# A helical minibinder against ribosomal protein L9

The starting design was a 70-residue minibinder with three helices, two of which lay against its target, 50S ribosomal protein L9 from an unclassified Spiroplasma. All structures and binding effects described here were computed, not measured.

Target sequence: MKVILLNEVKNLGKVNQIVEVNDGYAKNYLFPNNLAIIATDDALKVNQNIKNQEKNVALEKLKYYQNTKKDLESLTLEFHLLTNNGKVTNAISTKQICAYLHYNYGIELDKHKFINFRPIKTIGMTEIVVKLYSDIVAKVKIKVIAK

Starting binder: MSELEKKLKKRYEKLVEEVKKLAKEGKPDLIKYYIVNGKRDIKKNGPSKKALNIIKKAEREYVKLLKELQ

Predicted structure:
């Protein structure tokens, strides 16, 4: 019989895949364990609706993060570092950068998405790299001013 | 972020409407399919109290329908 997989099943298929299986295997294993349903015409319509929804969510995420990339790359974030006798005494962290973006621009950024970040201890212009989503990467300009 | 969250919320609200329709049609396997997929979708897209409550509502409709079909 044809079934739609509700979960990945090793050596059978992935989530939402339509597969032909032995009737006993479906009735005695797949259905009781909530691993599949019978691929009726109505179930196939639901399957297509679910696949379309997943595709649409992925497209909306790509659009959202592509726009976030454009916004971020149009900005120069300004920070101040404390100096003592010409030496920097503190550093700029991912937490501070995320708070700055949220507070000043309403941009939500996950602090775990920074690539190879080191706390910023230098005066002048620098650049940070953030992986927003999938292969979407933003290069954000930081201007650091001595105080 | 708010625009993406609004679209996800609308998708979960539509799920409740589809579950209610399927409950009237007596189709518990299709309700189960929507519930299992909805739980997976919430894990991928970040759980919220509203999304979790929507899934709980769908689960109650599923259980109610199973009792009516017995």
């Amino acid at each position: 019989m044809k079934v739609i997989l509700l979960n990945e099943v090793k050596n059978l298929g992935k989530v939402n895949q339509i597969v032909e299986v032995n009737d006993g295997y479906a009735k005695n294993y797949l259905f009781p364990n909530n691993l599949a349903i019978i691929a009726t015409d109505d179930a196939l319509k639901v399957n297509q609706n679910i696949k379309n929804q997943e595709k649409n969510v992925a497209l909306e995420k790509l659009k959202y993060y592509q726009n976030t990339k454009k916004d971020l790359e149009s900005l120069t974030l300004e920070f101040h570092l404390l100096t003592n006798n010409g030496k920097v005494t503190n550093a700029i962290s991912t937490k501070q950068i995320c708070a700055y973006l949220h507070y000043n621009y309403g941009i939500e950024l996950d602090k775990h998405k920074f690539i190879n970040f080191r706390p910023i201890k230098t005066i002048g212009m620098t650049e940070i790299v953030v992986k927003l989503y999938s292969d979407i990467v933003a290069k954000v300009k930081i201007k650091v001013i001595a105080k | 972020m708010s625009e993406l969250e609004k679209k996800l919320k609308k998708r979960y609200e539509k799920l409740v409407e589809e579950v209610k329709k399927l409950a009237k049609e007596g189709k518990p396997d299709l309700i189960k399919y929507y519930i299992v997929n909805g739980k997976r979708d919430i894990k991928k897209n970040g759980p919220s109290k509203k999304a979790l409550n929507i899934i709980k509502k769908a689960e109650r409709e599923y259980v109610k329908l199973l009792k009516e079909l017995q």

Binder helix 2 supplied most of the interface. Its L30, Y33 and Y34 gathered around target V46, with Y33 also reaching target I4, L6, I37 and I50 and hydrogen-bonding to target N16 and N47. On helix 1, binder L4 and L8 rested on target K61 and V57, respectively. Salt bridges joined binder K7 to target E60 and binder K27 to target D42.

Each mutant was compared with the parent sequence, meaning the best design up to that point.

## 1. R40L

The predicted effect of R40L, in binder helix 2, was negative. Arginine had hydrogen-bonded to target N7 and the backbone of target L6 while leaning on target V15. Leucine kept only the V15 contact. Losing both polar links probably mattered, and new contacts from binder Y33 and N37 to target N16 did not compensate.

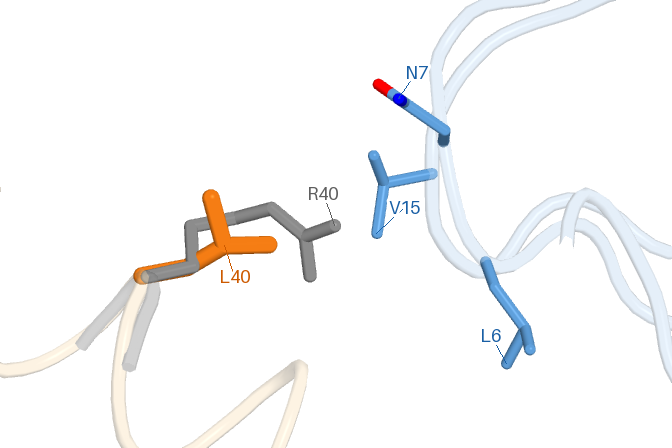
R40L beside target L6, N7 and V15, with the old side chain gray, the new one orange and target residues blue. These views use one predicted model apiece and draw its polar contacts as dashes; the text goes by what most predictions agree on, which may be fewer bonds.

## 2. V36A

V36A, also in helix 2, was level with the parent sequence by the score and was not kept. Valine had rested against target L6, which the shorter alanine only grazed, suggesting that this hydrophobic contact contributed little.

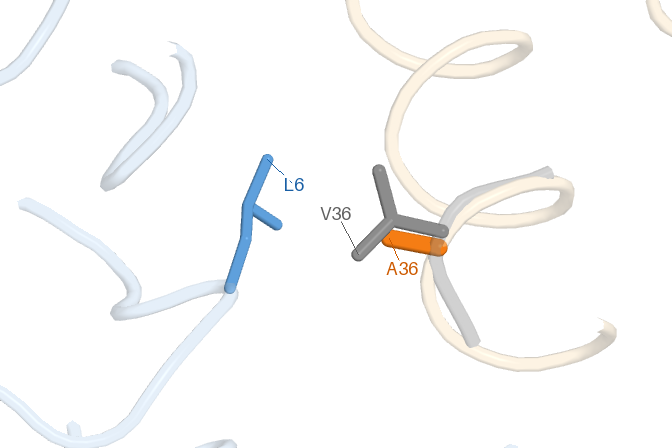
V36A beside target L6.

## 3. R11E

Reversing a helix 1 charge with R11E had a neutral predicted effect. Glutamate preserved arginine's contact with target V57 and added a backbone hydrogen bond to target Q53. Elsewhere, binder L4 reached target Y65 and binder Y34 bonded to target N49. These additions brought no net advantage, and arginine stayed.

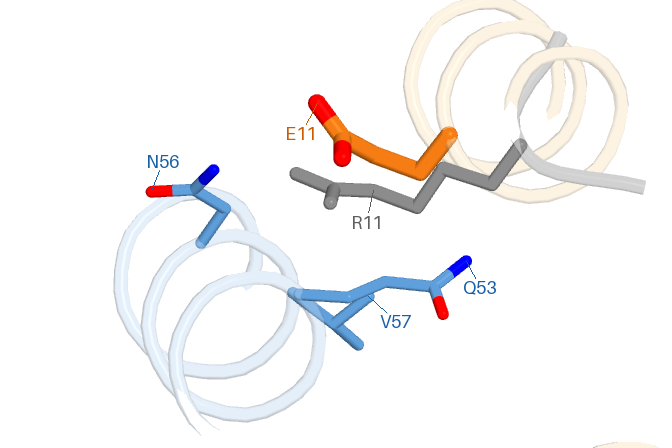
R11E with target Q53, N56 and V57.

## 4. L30F

The helix 2 mutant L30F was far inferior by the score. Leucine had nestled against D42, A43 and V46 on a target helix, whereas with phenylalanine the binder could not be placed reliably. The rigid ring may have been too bulky for that spot.

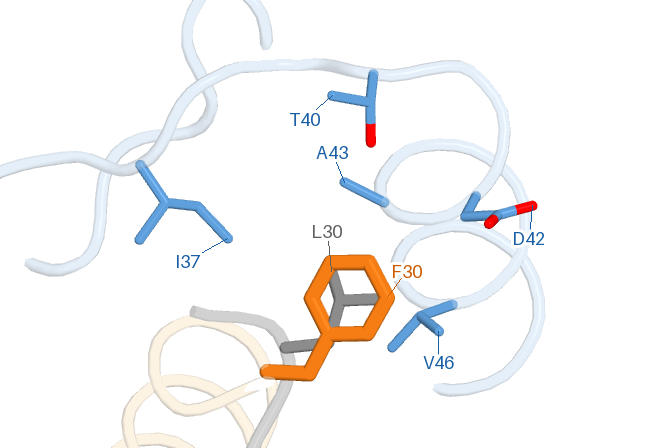
L30F with target I37, T40, D42, A43 and V46.

## 5. Y34Q

One turn along, Y34Q had a strongly negative predicted effect. Tyrosine had covered target V46 and I50, and the mutant had no dependable binding arrangement. Glutamine, shorter and polar, perhaps offered too little surface to this hydrophobic patch.

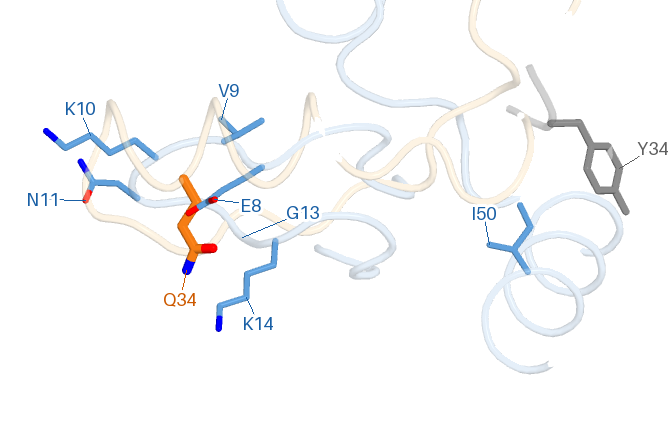
Y34Q laid onto the parent sequence's pose, with target residues including V9, K10, N11 and I50.

## 6. N37M

For N37M in helix 2, the predicted effect was neutral, and the parent sequence stood. Asparagine had touched target I50; methionine also reached target V15 and N16. Meanwhile, binder R40 lost its hydrogen bond to the target L6 backbone, so gain and loss may have cancelled.

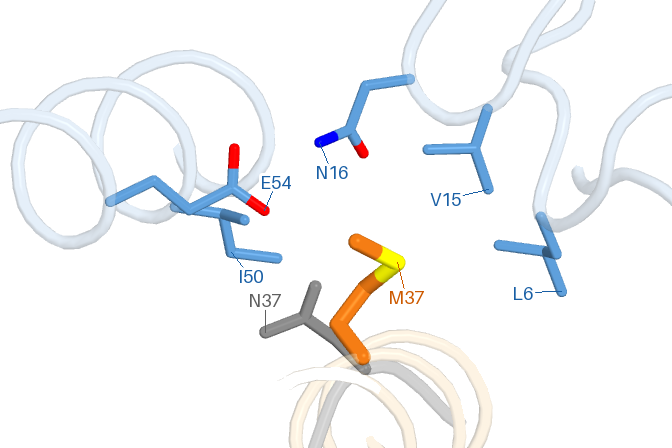
N37M among target L6, V15, N16, I50 and E54.

## 7. N37A

N37A was superior by the score and became the parent sequence. Alanine retained the contact with target I50, and binder R40 gained a salt bridge to target E54. Alanine favors helices and has no amide to bury against isoleucine. Methionine shares those traits but had brought no gain, so small size plausibly mattered too.

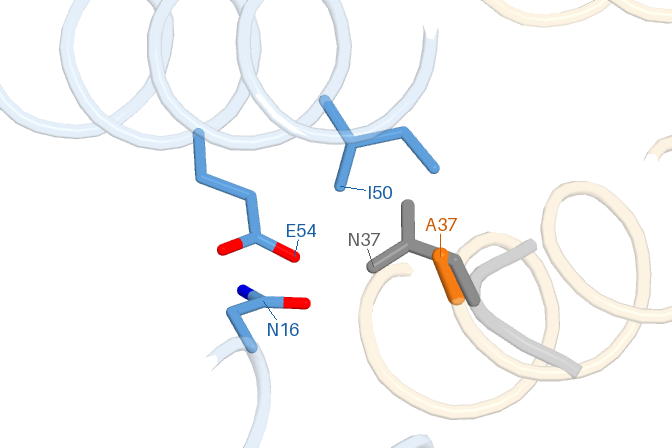
N37A with target N16, I50 and E54.

## 8. K44E

K44E, late in helix 2, made no appreciable difference to the score and was dropped. Lysine had only brushed target K61, while glutamate formed a backbone hydrogen bond with it. Binder K7 lost its salt bridge to target E60, possibly offsetting that bond.

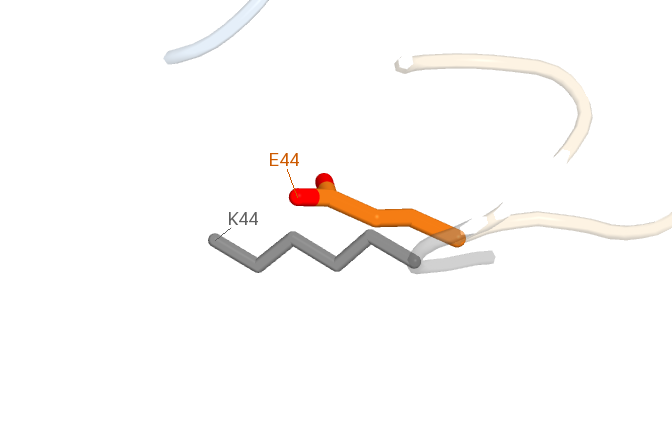
K44E, with no target residue near enough to draw.

## 9. D29E

Early in helix 2, D29E had a neutral predicted effect and was not retained. Both acidic side chains lay against target I37, so the extra methylene apparently added nothing useful.

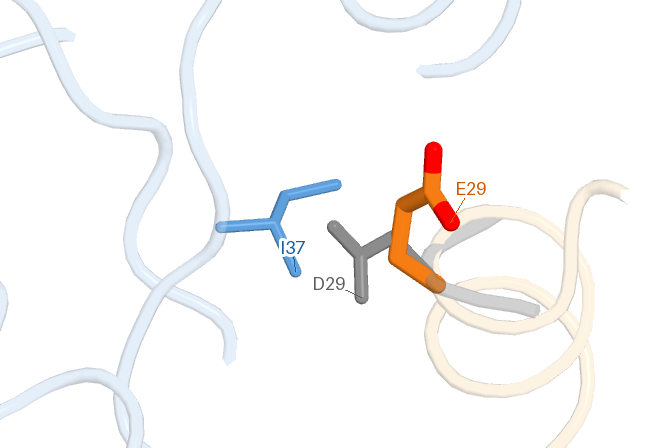
D29E beside target I37.

## 10. Y34R

By the score, Y34R was comparable to the parent sequence, which kept its tyrosine. Arginine gave up target I50 but held target V46 and hydrogen-bonded to target N49, while binder R40 gained a bond to target N16. Its long aliphatic stem may have stood in for the ring as glutamine could not.

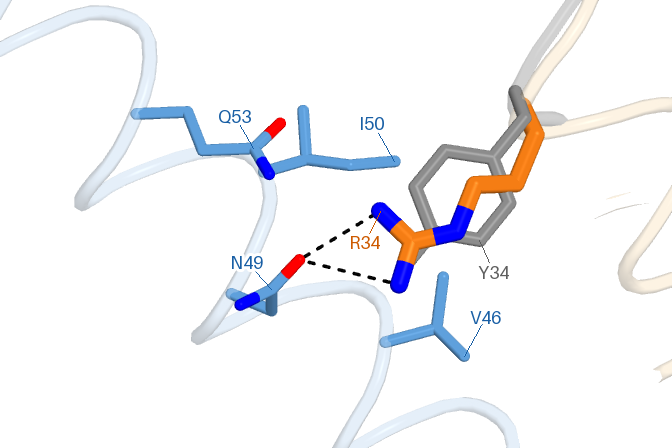
Y34R with target V46, N49, I50 and Q53.

## 11. L30Y

The predicted effect of L30Y was strongly negative. Leucine's fit against target D42, A43 and V46 gave way to an uncertain placement of the binder. Tyrosine and phenylalanine fared alike, which pointed to the bulky ring rather than the hydroxyl as the likely problem.

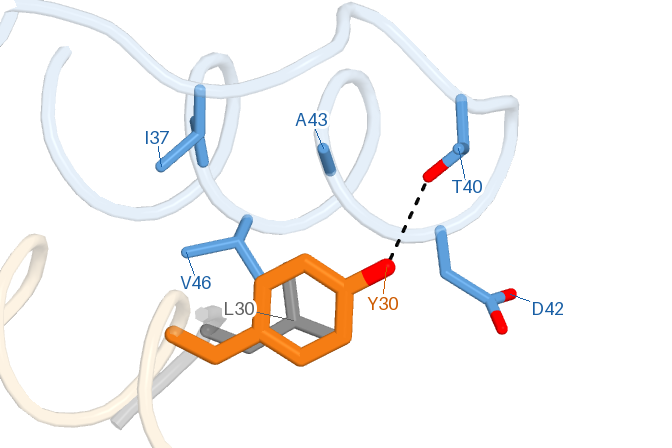
L30Y with target I37, T40, D42, A43 and V46.

## 12. K9L

K9L in helix 1 had a positive predicted effect and joined N37A in the parent sequence. Neither lysine nor leucine touched the target consistently, and binder R40 lost its salt bridge to target E54, so the contacts did not explain the gain. Leucine may have stabilized the binder's own fold.

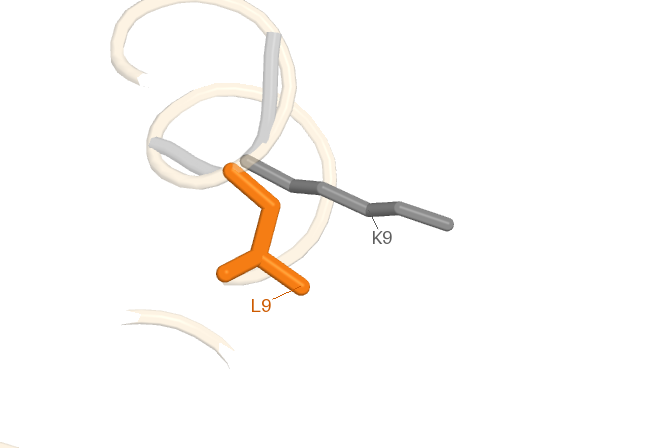
K9L, with no target residue close enough to show.

## 13. K44E

On the updated parent sequence, K44E was again neutral in its predicted effect and was left out. Both side chains merely skimmed target K61. The salt bridge from binder R40 to target E54 returned without evident benefit.

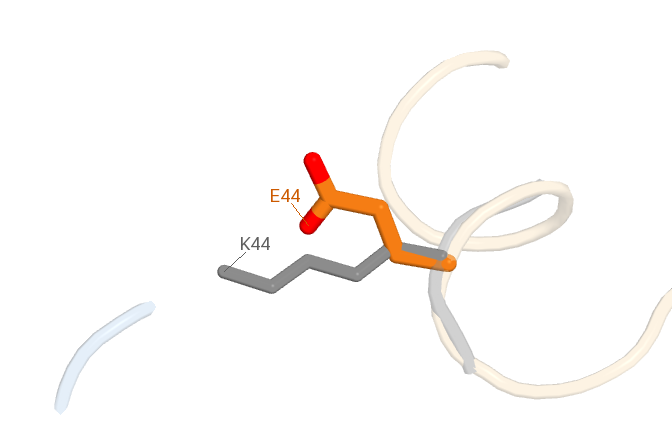
K44E, with no target residue within drawing range.

## 14. V36A

V36A also scored about even in this background, and valine remained. Alanine again withdrew from target L6, while binder R40 regained its bridge to target E54. The repeat supported a minor role for the valine contact.

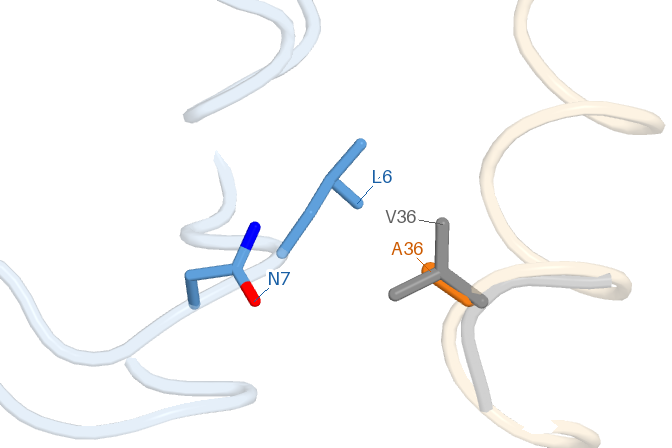
V36A near target L6 and N7.

## 15. D41E

The helix 2 replacement D41E had a neutral predicted effect and was not adopted. Aspartate had scarcely reached target E54 and V57, whereas glutamate brought its negative charge close to E54. Binder R40 paired with that same target residue, perhaps easing the repulsion.

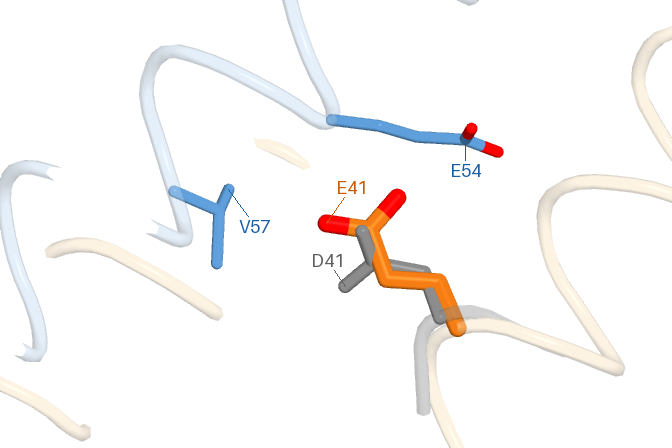
D41E with target E54 and V57.

## 16. E68K

E68K in helix 3 was neither superior nor inferior by the score and was not carried forward. Neither residue made lasting contact with the target, which probably explained why reversing the charge mattered little.

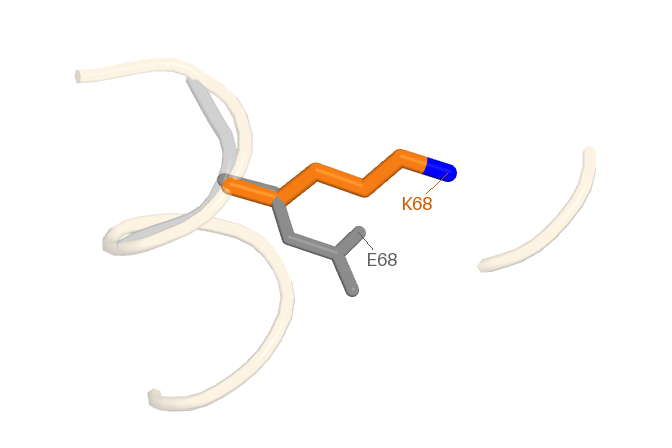
E68K, with no target residue near enough to appear.

## The final design

The best design carried K9L and N37A. It was far superior to the start by the score, and its interface was predicted with confidence.

Final binder: MSELEKKLLKRYEKLVEEVKKLAKEGKPDLIKYYIVAGKRDIKKNGPSKKALNIIKKAEREYVKLLKELQ

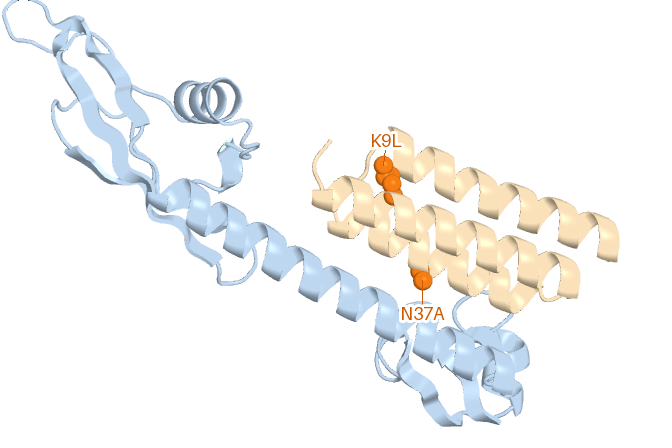
The final complex, with the target pale blue, the binder pale orange and binder L9 and A37 as orange spheres.

## What this target wants from a binder

The predictions favored a helix laid across the hydrophobic surface around target V46 and I50. Binder position 30 was best served by leucine, with aromatic rings to be avoided. Position 34 accepted tyrosine or arginine, both able to cover target V46, but not glutamine. At position 37, small alanine was preferred over asparagine or methionine. Position 40 favored arginine over leucine, probably for hydrogen bonding to the target loop at L6 and N7; its salt bridge to target E54 did not track the outcomes.

Binder Y33 made the broadest contacts, supported by L4 and L8 on helix 1, although none of these was varied. Away from the interface, leucine was favored over lysine at binder position 9. The replacements tried at binder positions 11, 29, 36, 41, 44 and 68 changed little, so the predictions rewarded a good fit along the central face of helix 2 more than extra contacts around it.